Client: The target is the DUF7344 domain-containing protein from Halobacterium jilantaiense.

Target sequence: MKLVVCVLKYRMDDTLFTALADENRRRLLTLLATASDGDPPVRVPEDLLVSTPTSPETAVRLHHVHLPKLAAMGYVEWDPDSGTVRRGPAFEDLLPLLTVIHEHETAAGD

Starting minibinder: NDREEFYRALLSDYFLMEAFIEFLKLLFKEAAKDPELRKEAKKFFRDHIENFAKRMEEQVESEKEEKMYNKFKEKLEEFIEKYIDKEEEN

The predicted pose of the binder on its target:
Amino acid sequence: MKLVVCVLKYRMDDTLFTALADENRRRLLTLLATASDGDPPVRVPEDLLVSTPTSPETAVRLHHVHLPKLAAMGYVEWDPDSGTVRRGPAFEDLLPLLTVIHEHETAAGD
Amino acid sequence: NDREEFYRALLSDYFLMEAFIEFLKLLFKEAAKDPELRKEAKKFFRDHIENFAKRMEEQVESEKEEKMYNKFKEKLEEFIEKYIDKEEEN
């Protein structure tokens, strides 16, 4: 009876929307989503710079704002000393919306 | 209000707004696969989409954002008419 409401509330959670509101958080999360299991951990900001130019201001915000936020939500596991980032235990919850956003970005040529 | 950040992103990024609408469509289609649950899914989406739109409207501060909000609402109404209201016809 209420099962579908529970699933929909889970899939439309405020934490999910907050994580995906910022373009730079989405870029990082997309990089994590496309990494293979055998790949080394993503390094921030270094691996973002390879795929897309990242300003020094963006790199500072990734370290001081975005990564702490994503780690607190459980979406990433971040080692600030080494600068490495892995998928967190809740990472897969992001994939439905993140995938749709990524597909629209690549299709539109944005 | 962390969700307010997302509302503002939708108001400033047409591309993100379109992706979010597509996400809602896909989520509804999955939830409505089971005929026994379809009625509950339709009620959930109708109620929550309207509330979401209202909260997003509260974030509008400029004429540019108002135009984006109107476009978003138009797409939501099309979604409701095409997927939520019409799938009740037998």

Consultant: Every structure and binding effect discussed here comes from computation, not experiment.

Client: The first design has glycine in place of the binder's Asp2, which touches target Thr18, and glutamate in place of Phe44, which rests on target Val5, Leu8, Lys9 and Met12. Could this weaken the interaction?

Consultant: Unlikely; it is predicted to strengthen it greatly, and this becomes the baseline. Gly2 keeps a backbone hydrogen bond to Thr18. Glu44 lies against target Val4 and Val5, and binder Glu40 gains a hydrogen bond to Val4's backbone. Removing the bulky ring may let the binder's third helix settle differently, though the substitutions are not separated here.

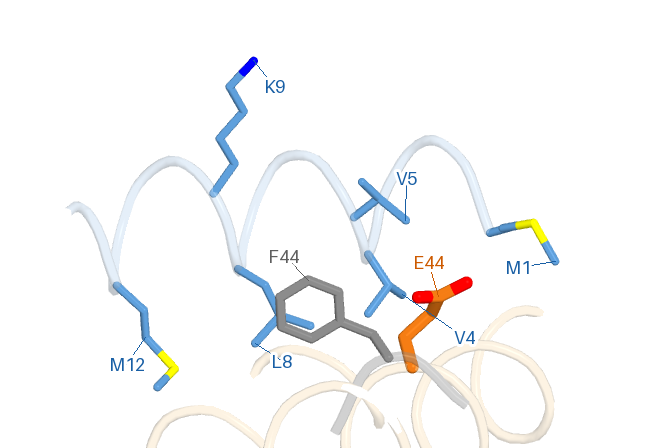
Glutamate in place of Phe44, with the old side chain gray, the new one orange, and target residues including Val4, Val5 and Leu8 blue. These views use one predicted model apiece and draw its polar contacts as dashes; only those that persist from model to model count as bonds in the text.

Client: Next is asparagine in place of Glu5, which forms a salt bridge with target Arg25, and alanine in place of Glu44, on the target's valines. Where does this stand against the baseline?

Consultant: Far behind, by prediction. Asn5 only grazes target Ala21, and Ala44 hardly reaches target Val4 and Leu8. Lost charge pairing and shorter side chains could both contribute.

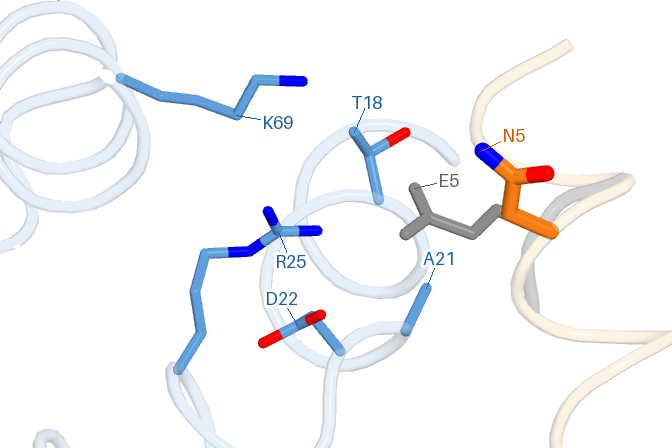
Asparagine in place of Glu5, near target Ala21, Asp22 and Arg25.

Client: Take leucine in place of Phe23, which sits on target Pro96 and Leu97, and proline in place of Glu40, which hydrogen-bonds to the backbone of target Leu3 and Val4. True or false: this binds less tightly.

Consultant: True, predicted binding is far weaker, with no reliable placement of the binder. Leucine offers less surface than the ring, while proline cannot make those bonds and may distort the third helix.

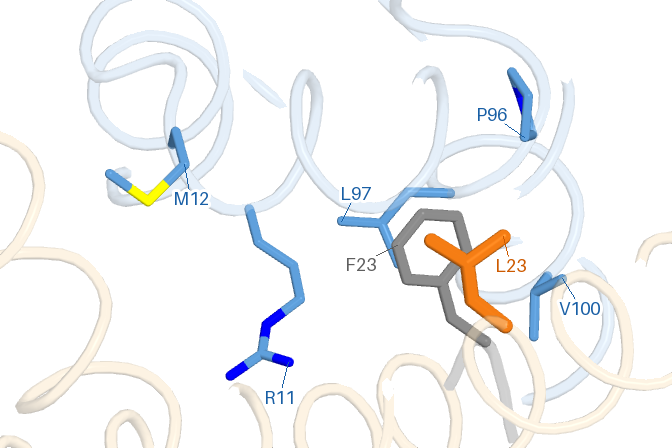
Leucine in place of Phe23, near target Pro96 and Leu97.

Client: Where does the design land with lysine in place of Ala19, which nestles against target Val100, Ile101 and His104, and serine in place of Ala41, which touches target Val4?

Consultant: Far below the baseline in predicted binding. Both new residues keep those neighbors, but binder Phe15 loses target Ala108 and binder Glu40 loses Val4. A long charged chain or a hydroxyl may suit these largely nonpolar spots poorly.

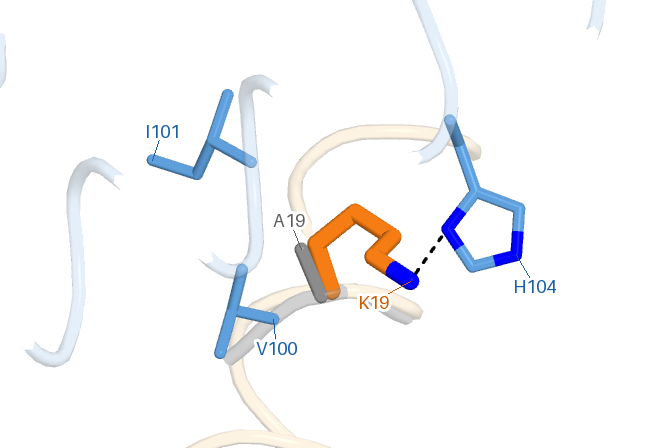
Lysine in place of Ala19, near target Val100, Ile101 and His104.

Client: How would you describe the impact of glutamine in place of Glu5, the partner of target Arg25, with leucine again in place of Phe23, on target Pro96 and Leu97?

Consultant: Strongly negative, most likely; the modelled complex is too uncertain to read. Both designs with Leu23 fare this way, which casts suspicion on losing the ring, but glutamine also gives up a salt bridge.

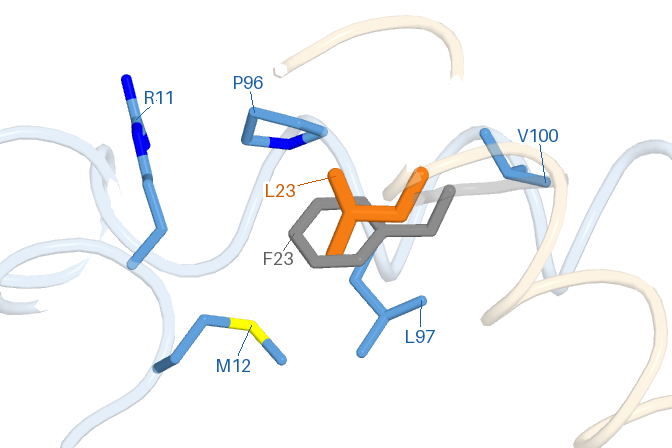
Leucine in place of Phe23, with target Arg11, Pro96 and Leu97.

Client: Now tryptophan in place of Glu5, beside target Ala21 and Arg25, and isoleucine in place of Ala31, which has no consistent target contact. True or false: this no longer binds as well as the baseline.

Consultant: True, it is expected to bind far less well. Ile31 reaches target Val7 and Leu8, and Trp5 touches target Ala21 and Ile101. However, the Arg25 salt bridge disappears, and binder Gly2, Phe6 and Ala19 lose contacts, suggesting that the large ring displaces the first helix.

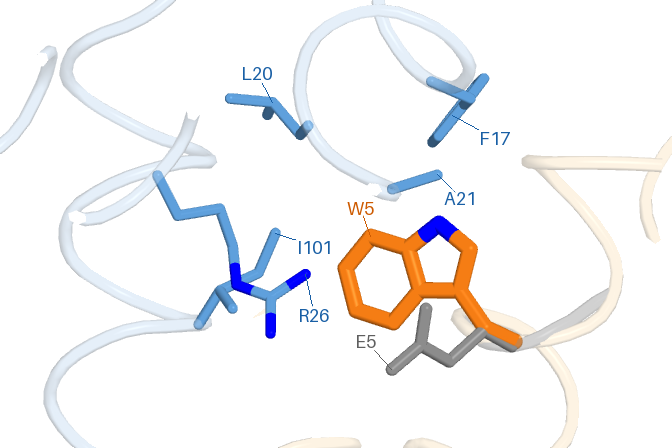
Tryptophan in place of Glu5, near target Ala21 and Ile101, with the old binder laid onto the new pose.

Client: Could arginine in place of Glu18, which touches target His104, and leucine in place of Phe52, which touches target Phe17, weaken the interaction?

Consultant: Yes, the predictions have it weakening greatly. Arg18 just brushes His104, and Leu52 makes no lasting contact with the target. Leucine may be too short to reach Phe17, though the charge reversal could matter too.

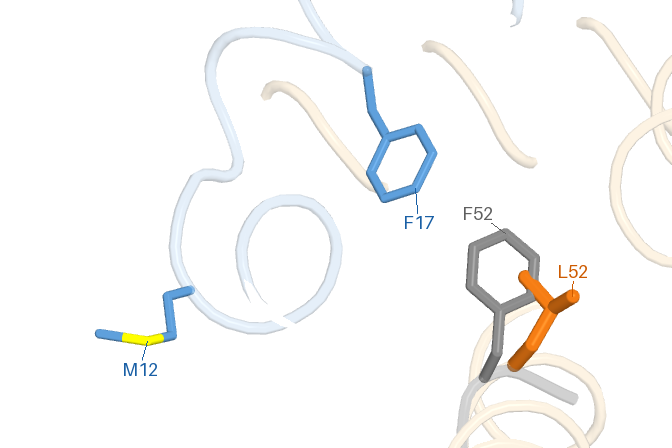
Leucine in place of Phe52, near target Met12 and Phe17.

Client: Where do we stand with proline in place of Glu22, which lies on target Val100, and glycine in place of Lys43, which has no regular target partner?

Consultant: Far behind the baseline in computed binding. Pro22 still touches Val100, and the second helix gains contacts with target Val4 and Val7, but binder Glu40 loses Val4 and binder Glu44 loses target Val5. Proline and glycine both tend to destabilize helices, a plausible cause.

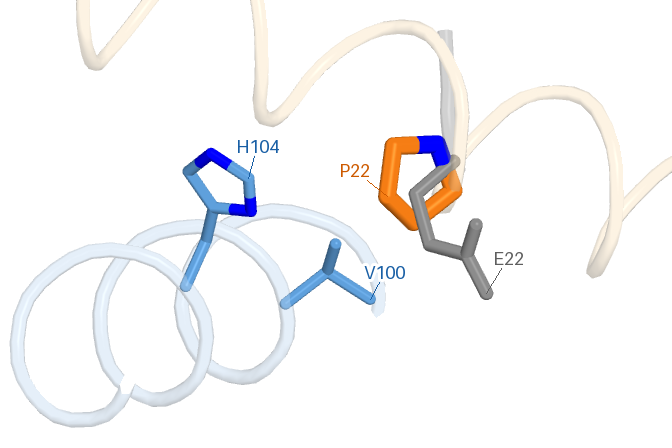
Proline in place of Glu22, near target Val100 and His104.

Client: Consider alanine in place of Leu16, against target Ile101, and threonine in place of Phe20, against target Met12 and Phe17. True or false: this binds less tightly.

Consultant: True, far less tightly by prediction, and no dependable binding arrangement emerges. Shrinking both side chains probably hollows out the hydrophobic center of the interface.

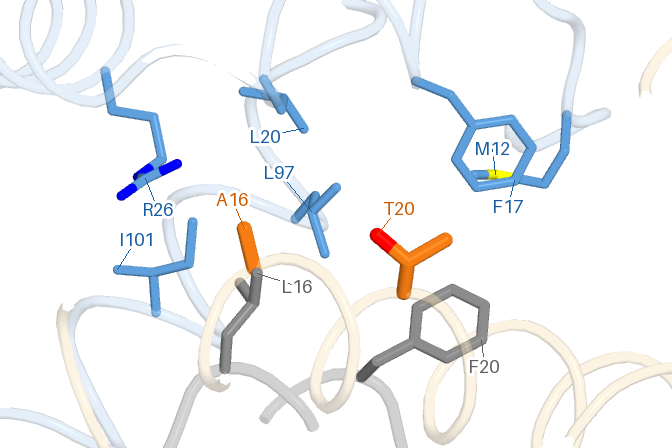
Threonine in place of Phe20 and alanine in place of Leu16, near target Met12, Phe17 and Ile101.

Client: What about glutamine in place of Leu16, again at target Ile101, and serine in place of Glu44, at target Val4 and Val5? Where does that land?

Consultant: Far below the baseline in the predictions, again without a trustworthy pose. Glutamine would bring a polar group to a greasy surface, and serine may fall short of the valines.

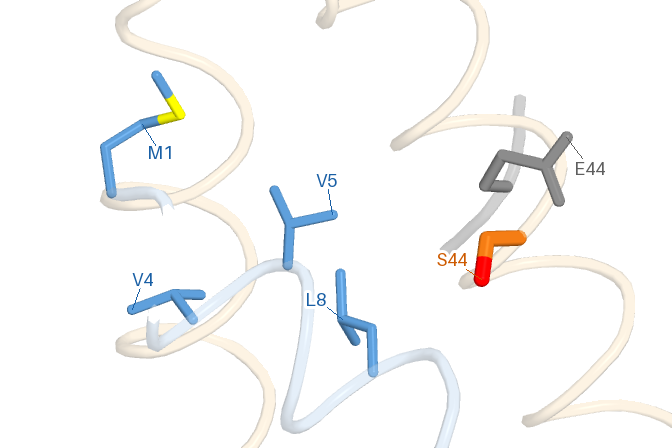
Serine in place of Glu44, near target Val4 and Val5.

Client: What is the impact of tyrosine in place of Lys43, which stays largely off the target, and leucine in place of Glu44, on those same valines?

Consultant: Negative, most likely, with a plain drop in predicted binding. Tyr43 finds no partner. Leu44 keeps target Val4 but not Val5, and binder Glu40 and Phe45 lose Val4. Greater hydrophobicity alone seems insufficient here; the contacts don't establish why glutamate would be preferred.

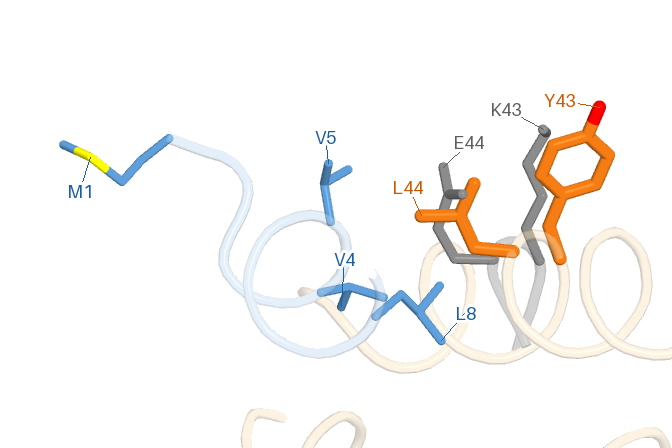
Leucine in place of Glu44 and tyrosine in place of Lys43, near target Val4 and Val5.

Client: Take leucine in place of Phe6, on target Phe17 and Ala21, and alanine in place of Glu40, bonded to the backbone of target Leu3 and Val4. True or false: this no longer binds as well.

Consultant: True, computed binding is far poorer, and the binder's position is uncertain. Losing either the aromatic packing or the hydrogen-bonding carboxylate could be responsible.

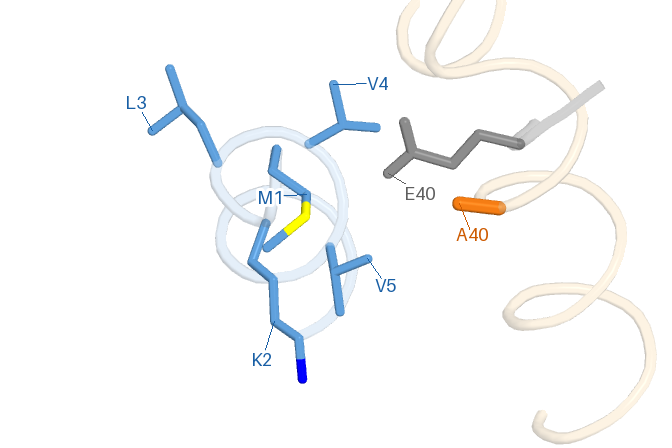
Alanine in place of Glu40, near target Leu3 and Val4.

Client: Could tyrosine in place of Phe23, on target Pro96 and Leu97, with isoleucine in place of Ala31, which lacks a regular contact, weaken the interaction?

Consultant: Unlikely; predicted binding plainly strengthens, and both substitutions enter the baseline. Tyr23 keeps the ring's packing and adds a hydrogen bond to the backbone of target Arg11, which also pairs with binder Glu30. Ile31 covers target Val4, Val7 and Leu8. These gains apparently outweigh contacts lost by binder Glu40 and Phe45. Ile31 also appeared with Trp5, so its own contribution remains unclear.

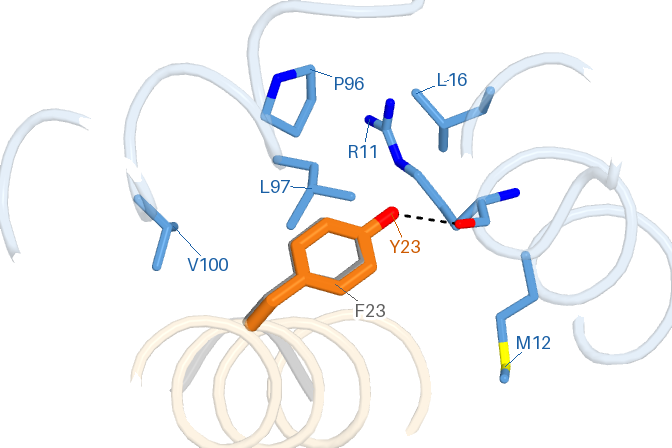
Tyrosine in place of Phe23, near target Arg11, Pro96 and Leu97.

Client: Where does methionine in place of Ala19, against target Val100, Ile101 and His104, plus glutamate in place of Tyr23, against target Arg11, Pro96 and Leu97, leave us?

Consultant: Far behind the new baseline in predicted binding, with no convincing pose. Methionine, like lysine, may crowd a site suited to alanine, while glutamate removes the ring from a hydrophobic patch.

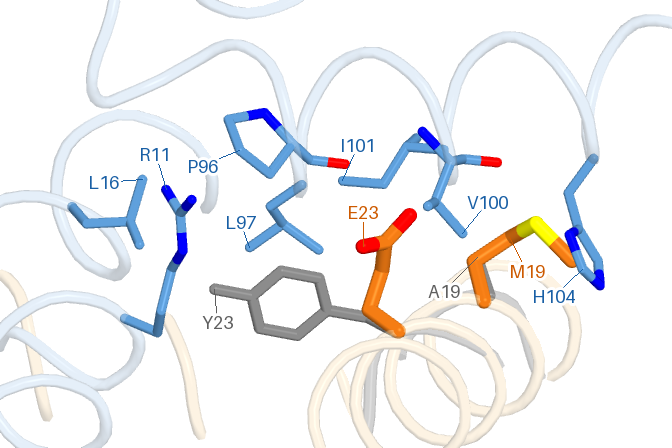
Glutamate in place of Tyr23 and methionine in place of Ala19, near target Arg11, Leu97 and Val100, with the variant laid onto the earlier design's pose.

Client: Next, threonine in place of Phe15, which touches target Ala108, and glutamine in place of Leu26, which skims target Val100. True or false: this binds less tightly.

Consultant: False; it is predicted to bind plainly more tightly and becomes the baseline. Thr15 lies against target His104 and Glu105, Gln26 still skims Val100, and binder Tyr23 gains a further hydrogen bond to target Arg11. Polar residues may suit this rim, although binder Asp13 now sits near the like-charged Glu105. Neither substitution can be credited alone.

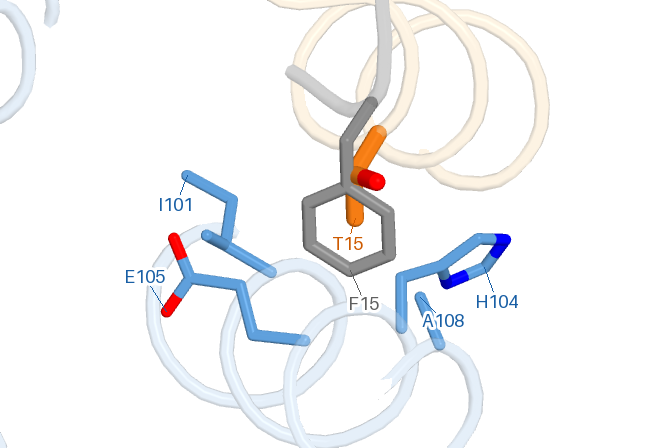
Threonine in place of Phe15, near target His104, Glu105 and Ala108.

Client: Where does the design land with aspartate in place of Gly2, whose backbone bonds to target Thr18, and asparagine in place of Glu89, which has no consistent target contact?

Consultant: On par in predicted binding, so the baseline stays. Asp2 keeps the bond, packs against Thr18 and forms a salt bridge with target Lys69, but binder Arg3 loses target Met12 and Phe17. Asn89 stays unengaged. Since restoring aspartate appears to cost little, the initial gain may owe more to Glu44.

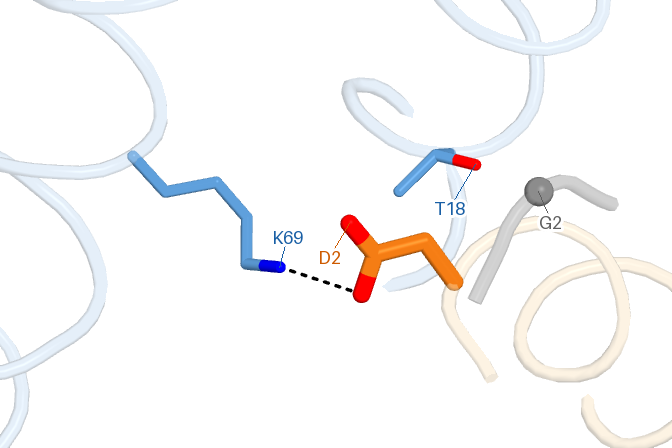
Aspartate in place of Gly2, near target Thr18 and Lys69, with the old binder laid onto the new pose.

Client: Which design is best overall?

Consultant: The one carrying Gly2, Thr15, Tyr23, Gln26, Ile31 and Glu44. It is predicted to bind far better than the start, with a confidently modelled interface.

Final sequence: NGREEFYRALLSDYTLMEAFIEYLKQLFKEIAKDPELRKEAKKEFRDHIENFAKRMEEQVESEKEEKMYNKFKEKLEEFIEKYIDKEEEN

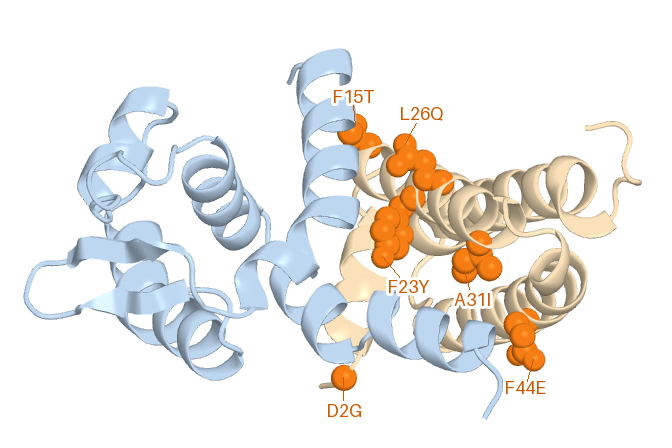
The whole final complex, with the target pale blue, the binder pale orange and side chains that differ from the start as orange spheres.

Client: What does this target want from a binder?

Consultant: The predictions favor a hydrophobic center: binder Phe6, Phe20 and Phe52 around target Phe17, Leu16 on target Ile101, and a small Ala19 beside target Val100 and His104. Binder position 23 suits an aromatic ring on target Pro96 and Leu97, with tyrosine also bonding to target Arg11. The target's first helix is met by binder Leu27 and Ile31, with Glu40 and Glu44 near its tip. At the edges, they favor binder Glu5 paired with target Arg25, and polar Thr15 and Gln26.

Because substitutions come in pairs, these preferences are inferences. The predictions argue against shrinking the central hydrophobic residues, enlarging Ala19, removing the ring at 23, giving up the glutamates at 5, 40 and 44, and introducing proline or glycine within the binder's helices.